# Redesigning a minibinder for an Lrp/AsnC family regulator

The target is an Lrp/AsnC family transcriptional regulator from Candidatus Thermoplasmatota.

Target sequence: MAKTSKKQIEVDGKKVIDQLQKNCMENLDLFAKKCGFSRQKVWRIIKNLEHDKIVWGYTAIVDPDALKKKHYLLLMKRNTQKINKKIVDILLSREFEEVTSKLGITIETSSYVHGEYDWIASFLAPDIVYAKKFSELVKTMYPETFQKIDLVETLFDIKRQNVFNPDMNKLKEYL

Starting binder: GSFIPDHSILDLDPDEFDEEDLDFFDEYLADPDAVDELLSHFDGEDLEAARRQIRRIRRRIRRR

In silico complex, binder last:
Amino acid sequence: MAKTSKKQIEVDGKKVIDQLQKNCMENLDLFAKKCGFSRQKVWRIIKNLEHDKIVWGYTAIVDPDALKKKHYLLLMKRNTQKINKKIVDILLSREFEEVTSKLGITIETSSYVHGEYDWIASFLAPDIVYAKKFSELVKTMYPETFQKIDLVETLFDIKRQNVFNPDMNKLKEYL
Amino acid sequence: GSFIPDHSILDLDPDEFDEEDLDFFDEYLADPDAVDELLSHFDGEDLEAARRQIRRIRRRIRRR
């Protein structure tokens, strides 16, 4: 039999990605049936997606209240100065995440963006005092980098990483 | 938590492998770091089952 073409490999990969985004915890046999593939084909496609850095990882989306934490955003506008090599090295080192984790802070997203702001991070912190410590750590570890840093407290998460809040009726309390 | 795809290697049937499956596993299992990573997700009886499954897959590759 002829081997799978490059275009068909891309189509097959998309089917697996779509199913992973619906339920990555599903039994392999059922997962494979939903894709229309053998179990071993699904298994090797997933490993290839991981190796090729198309799939970055897997995680659980947990209610912050159960962790005794709240959800915050930090919105950062860089100044007009060039970001020097030292600051770039710190950004690439993940040193900031190591420091913040010791404070009970979990960074959920961190993005270099284009728009009114230049960086946006979302994170969990025990309370507003710790969220403010996060903001101050940004200033300390990235000196003279940001002209504006805005801290935002989330009132209600409707959807996080494509997972709906299982208690959507509580949204009414905040409107 | 564990990586669910890694655990599901126990659900595979090497007798059902096609040529593309065999090509993949021949390369994948030849990398000792990949094998160590895979096995790091198992302990106890599951680890022995994973080792047996790897041996089954290697046997199927030799007999292709």

All structures and binding outcomes here are computed predictions, not measurements.

## Mutant 1

Problem: Binder S8 touches target L28 and hydrogen-bonds to W43, binder D11's backbone bonds to target R39, and binder E20 engages target T4 and R44. Would S8->L + D11->Y + E20->S be predicted to bind better or worse than the starting design?

Solution: Far worse, with no reliable placement on the target. Losing E20's salt bridge to R44 may contribute, but no change is tested alone.

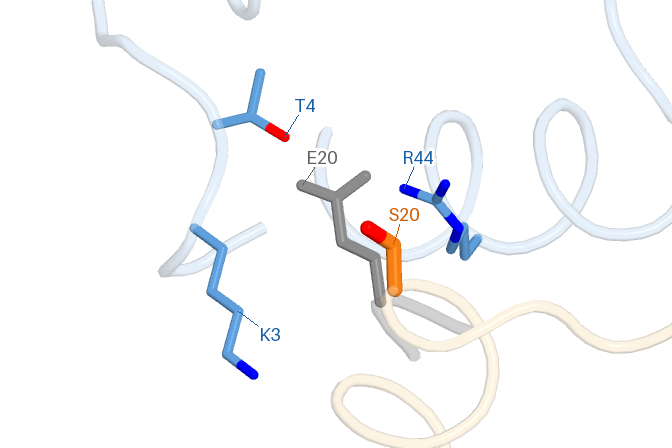
E20->S beside target K3, T4 and R44, with the old side chain gray, the new one orange and target residues blue. The close-ups each come from a single predicted structure, whose polar contacts are dashed; the description keeps to bonds found in a majority of the models.

## Mutant 2

Problem: Binder D11 bonds to target R39, binder L12 rests against target R39, Q40 and W43, and binder F25 meets that same tryptophan. Determine whether D11->R + L12->F + F25->W retains, exceeds or falls short of the running best's predicted binding.

Solution: It falls short. Both new rings keep the old partners, but the backbone bond to target R39 disappears. The new arginine lies near R39, where like charges probably repel.

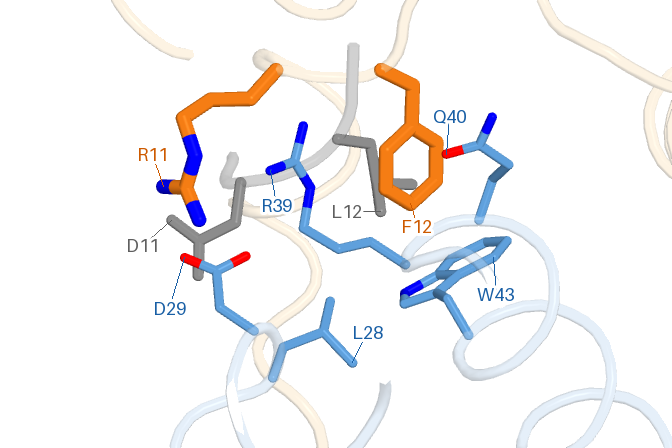
L12->F and D11->R with target L28, D29, R39, Q40 and W43.

## Mutant 3

Problem: Binder F17 touches target Q40, binder F24 spans target W43, R44, K47 and N48, and binder L38 grazes target W43. Is predicted binding diminished in F17->H + F24->I + L38->F?

Solution: Yes, greatly, and the model cannot settle on a complex. Isoleucine may cover too little of the helix face that the ring spanned, though the other changes could also matter.

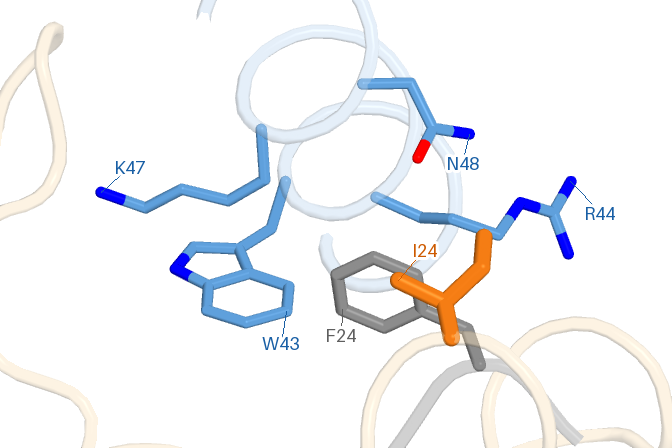
F24->I with target W43, R44, K47 and N48.

## Mutant 4

Problem: Binder P5, in the first helix, touches target I46 and bonds through its backbone to W43. Would P5->M be expected to bind better or worse than the running best?

Solution: Better, and it becomes the running best. Methionine keeps both interactions and adds nonpolar contact with target L28 and W43, while binder S2 gains target Y58. A flexible hydrophobic side chain probably suits this patch better than proline's tight ring.

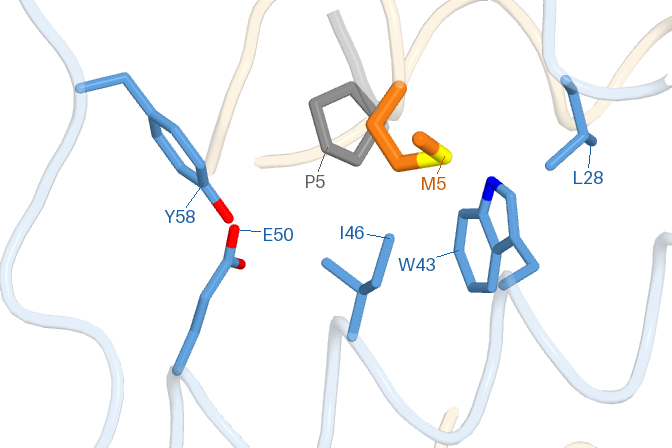
P5->M with target L28, W43, I46, E50 and Y58.

## Mutant 5

Problem: Binder S2 lies against target Y58, binder I4 against target M25, and binder D11 bonds to target R39. Does S2->N + I4->V + D11->Q retain, exceed or fall short of the running best's modelled binding?

Solution: It exceeds it, and all three changes carry forward. Those contacts persist, and asparagine adds a hydrogen bond to target C24's backbone, plausibly anchoring the binder's N-terminus. Binder M5 also trades side-chain contact with target W43 for F31. The credit cannot be divided.

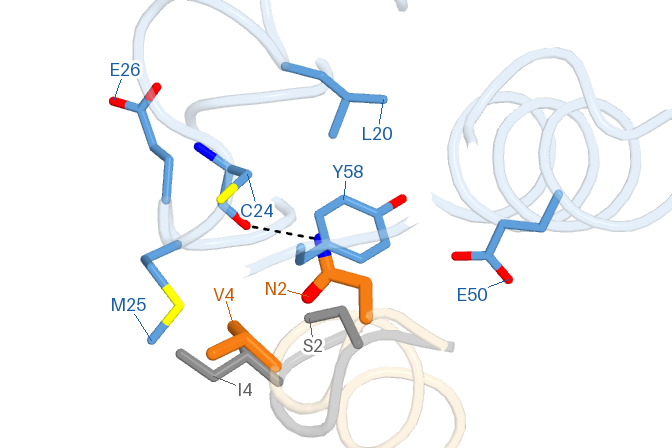
S2->N and I4->V with target L20, C24, M25, E26, E50 and Y58.

## Mutant 6

Problem: Binder M5 nestles among target L28, F31 and I46, binder S8 touches target L28, and binder D21 meets target Q40 and pairs with R44. Is computed binding diminished in M5->F + S8->P + D21->A?

Solution: Yes, severely, with no dependable binding geometry. Proline may distort the first helix, and alanine cannot form a salt bridge.

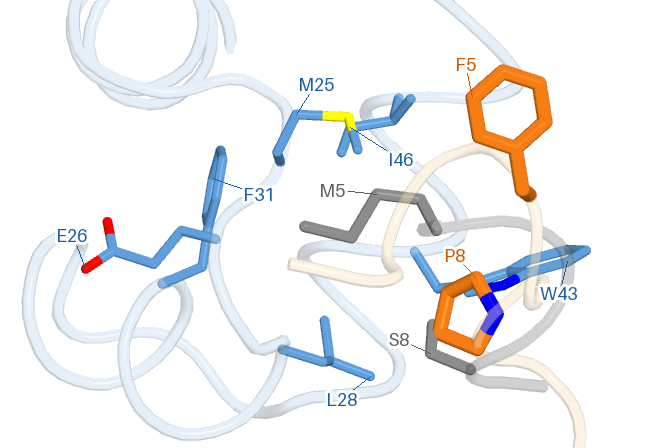
M5->F and S8->P, overlaid on the earlier design's pose, with target M25, E26, L28, F31, W43 and I46.

## Mutant 7

Problem: Binder I9 leans on target W43, while binder loop residues L12 and F17 together cover target R39, Q40 and W43. Would I9->V + L12->K + F17->M be predicted to bind better or worse?

Solution: Far worse, and its position is uncertain. Valine offers the tryptophan less surface, and lysine could bring positive charge near target R39; either might hurt.

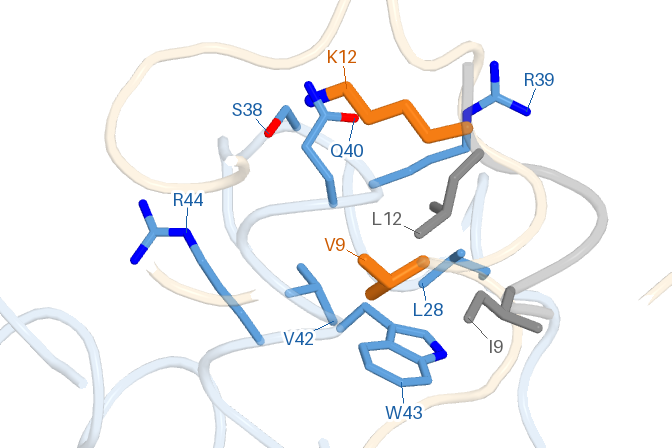
L12->K and I9->V, overlaid on the earlier design's pose, with target L28, S38, R39, Q40, V42, W43 and R44.

## Mutant 8

Problem: Binder G1 grazes target E50 and Y58, binder F3 has no consistent partner, and binder S8 touches target L28. Determine whether G1->S + F3->P + S8->G retains, exceeds or falls short of the running best's predicted binding.

Solution: It exceeds it and becomes the running best. The new residues hardly meet the target, so their contacts do not explain the gain. Elsewhere, binder Q11 gains a hydrogen bond to target D29's backbone and binder L12 leaves target W43, suggesting a small resettling.

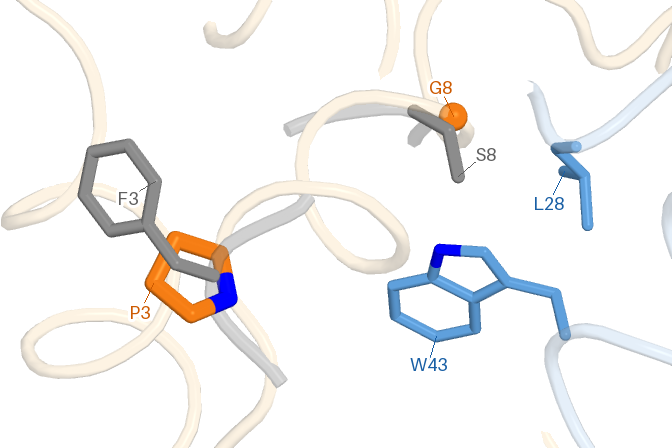
S8->G and F3->P with target L28 and W43.

## Mutant 9

Problem: Binder L12 touches target R39 and Q40, binder E20 pairs with target R44, and binder E27 makes no lasting contact. Is predicted binding diminished in L12->Y + E20->R + E27->K?

Solution: Yes, sharply, and no convincing complex emerges. Turning acids into bases probably suits this arginine- and lysine-rich face poorly.

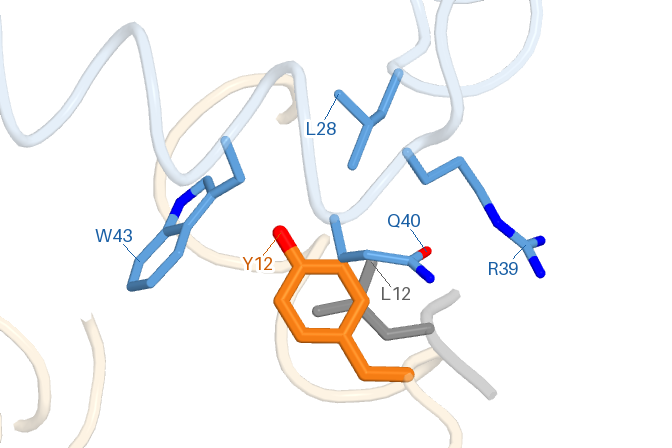
L12->Y with target L28, R39, Q40 and W43.

## Mutant 10

Problem: Binder I9 sits against target W43. Would I9->S be expected to bind better or worse than the running best?

Solution: Far worse. Serine only brushes target L28 and W43, and the binder shifts, losing contacts with target C24, M25 and F31. This lone change suggests that hydrophobic bulk against the tryptophan holds the first helix in place.

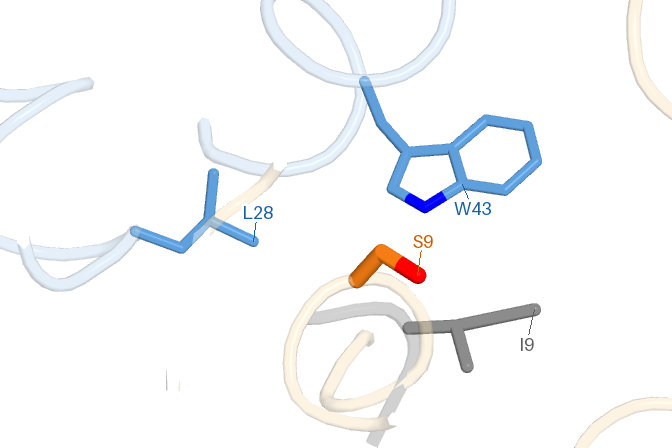
I9->S with target L28 and W43.

## Mutant 11

Problem: Binder L12 touches target R39 and Q40, binder E20 pairs with target R44, and binder Y28 covers target W43 and K47. Does L12->D + E20->Q + Y28->S retain, exceed or fall short of the running best's modelled binding?

Solution: It falls far short, without a trustworthy placement. Removing nonpolar surface and a charge pair together is a plausible cause.

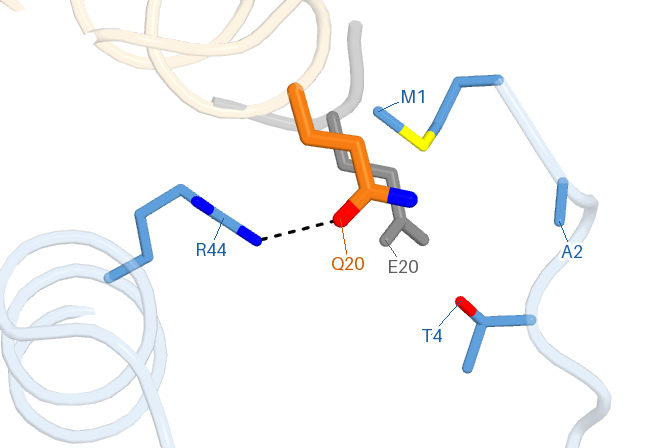
E20->Q with target M1, A2, T4 and R44.

## Mutant 12

Problem: Binder Q11 bonds to target D29 and R39, binder F17 touches target Q40, and binder L38, in the third helix, now meets target W43. Is computed binding diminished in Q11->A + F17->I + L38->I?

Solution: Yes, greatly. Both isoleucines keep their partners, and alanine keeps the backbone bond to target R39 but loses the bond to D29. That loss may matter, although the contacts hardly explain so large a drop.

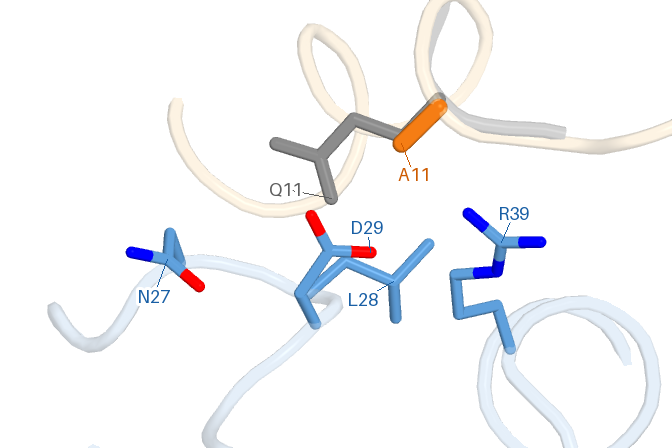
Q11->A with target N27, L28, D29 and R39.

## Mutant 13

Problem: Binder M5 contacts target L28, F31 and I46, with a backbone bond to W43. Would M5->I be predicted to bind better or worse?

Solution: Neither; it is about the same, so methionine stays. Isoleucine keeps target I46 and the backbone bond but gives up L28 and F31. Apparently a hydrophobic side chain can serve here without methionine's full reach.

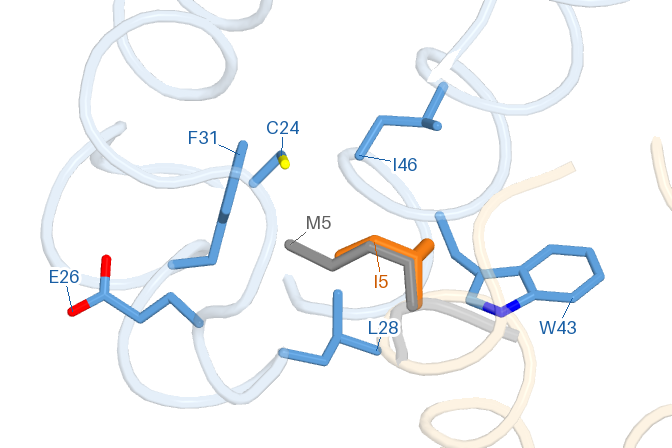
M5->I with target C24, E26, L28, F31, W43 and I46.

## Mutant 14

Problem: Binder Y28, in the second helix, lies across target W43 and K47. Determine whether Y28->F retains, exceeds or falls short of the running best's predicted binding.

Solution: It roughly retains it, and tyrosine stays. Phenylalanine meets the same residues, so the ring probably does the work and the hydroxyl is dispensable.

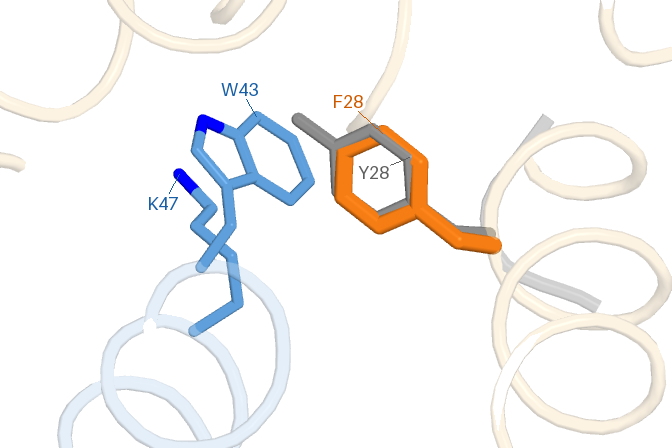
Y28->F with target W43 and K47.

## Mutant 15

Problem: Binder D6 pairs with target K47, binder Q11 bonds to target D29 and R39, and binder F24 spans target W43, R44, K47 and N48. Is modelled binding diminished in D6->V + Q11->L + F24->Q?

Solution: Yes, heavily. Valine forfeits the salt bridge, leucine loses target D29, and the new glutamine touches only target R44. Polar contacts gained elsewhere, including binder E37 with target K47, apparently cannot compensate.

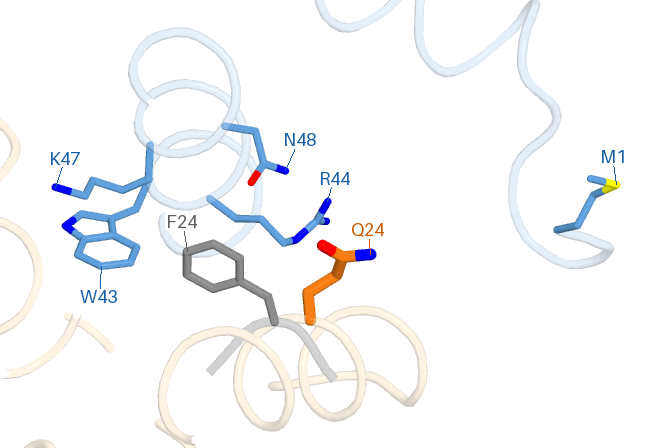
F24->Q with target M1, W43, R44, K47 and N48.

## Mutant 16

Problem: Binder N2 bonds to target C24 and touches Y58, binder D18 grazes target R44, and binder L38 meets target W43. Would N2->F + D18->S + L38->T be expected to bind better or worse?

Solution: Far worse. Phenylalanine loses both of asparagine's partners and only skims target M25, serine still grazes R44, and threonine scarcely reaches W43. Losing the N-terminal anchor and some tryptophan cover may both count.

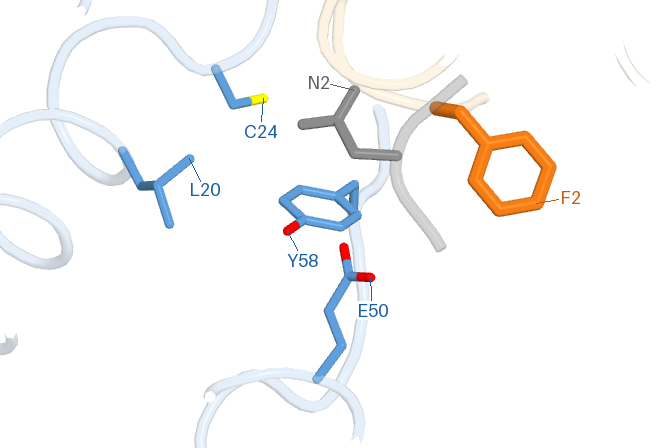
N2->F with target L20, C24, E50 and Y58.

## Mutant 17

Problem: Binder F25, in the second helix, touches target W43. Does F25->Y retain, exceed or fall short of the running best's computed binding?

Solution: It about retains it and is not adopted. Tyrosine keeps target W43, adds contact with Q40 and R44, and bonds to Q40's backbone. The cost of stripping water from the hydroxyl may offset these gains.

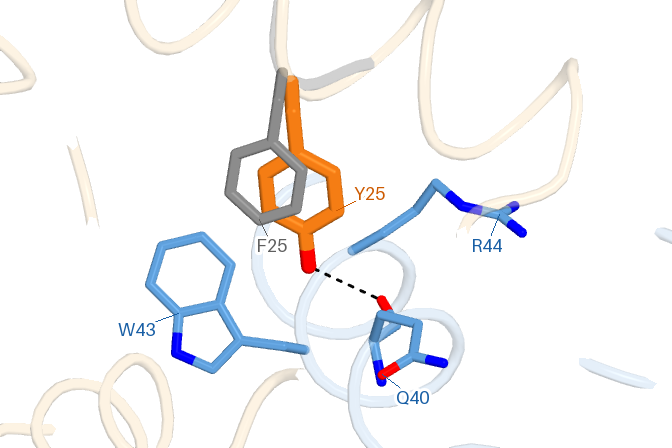
F25->Y with target Q40, W43 and R44.

## Mutant 18

Problem: Binder F17, in the loop after the first helix, rests on target Q40. Is predicted binding diminished in F17->L?

Solution: No, it is essentially undiminished, though phenylalanine stays. Leucine also meets target Q40, suggesting that this spot needs no aromatic ring.

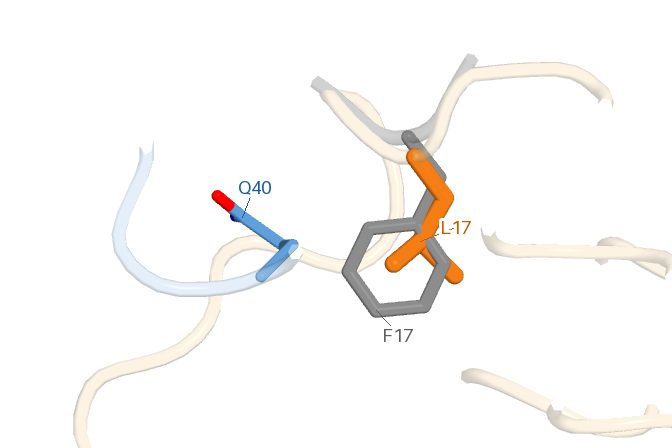
F17->L with target Q40.

## Mutant 19

Problem: Binder S1 grazes target E50 and Y58, while binder I9 and F25 both touch target W43. Would S1->T + I9->P + F25->W be predicted to bind better or worse?

Solution: Far worse. The new tryptophan still meets target W43, but proline makes no stable contact, and the N-terminal contacts rearrange. As with I9->S, losing isoleucine is a likely cause, and proline may also disturb the helix.

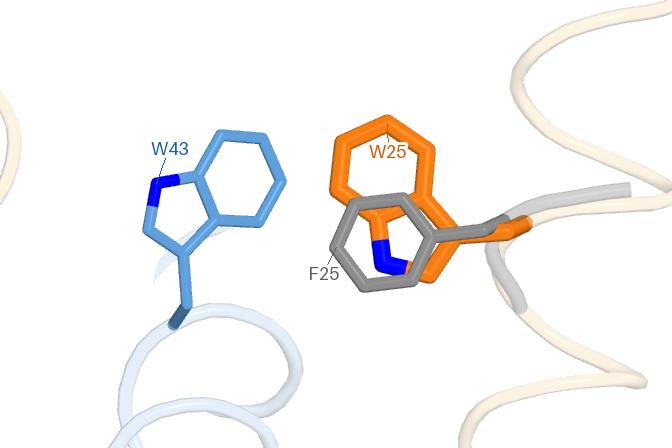
F25->W with target W43.

## What the predictions favor

The overall best is mutant 8, carrying G1->S + S2->N + F3->P + I4->V + P5->M + S8->G + D11->Q. It is predicted to bind far better than the start, with a confidently modelled interface.

Final binder: SNPVMDHGILQLDPDEFDEEDLDFFDEYLADPDAVDELLSHFDGEDLEAARRQIRRIRRRIRRR

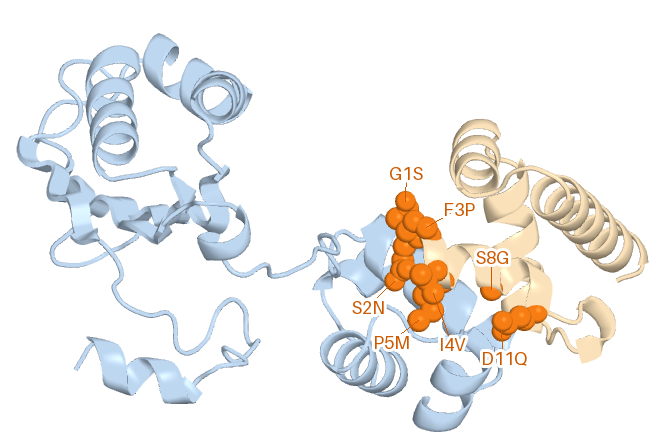
The final complex, with the target pale blue, the binder pale orange and side chains that differ from the start as orange spheres.

The predictions favor hydrophobic cover around target W43, supplied by binder I9, F24, F25, Y28 and L38. Isoleucine at binder position 9 has the most direct support, while positions 25 and 28 accept either phenylalanine or tyrosine. Binder position 5 suits methionine or isoleucine against target I46, and position 17 suits phenylalanine or leucine against target Q40.

Around this core, the favored design pairs acids with the target's bases: binder D6 with K47, E16 with R39, and E20 and D21 with R44. Binder N2 and Q11 add hydrogen bonds to the target backbone at C24 and D29. Support for these polar residues, and for binder F24, L12 and L38, rests on modelled contacts and combined changes, so their individual worth is less certain.

The predictions argue against small polar side chains where the binder covers target W43 and, more tentatively, against positive charge near target R39 or R44 and proline at binder positions 8 or 9.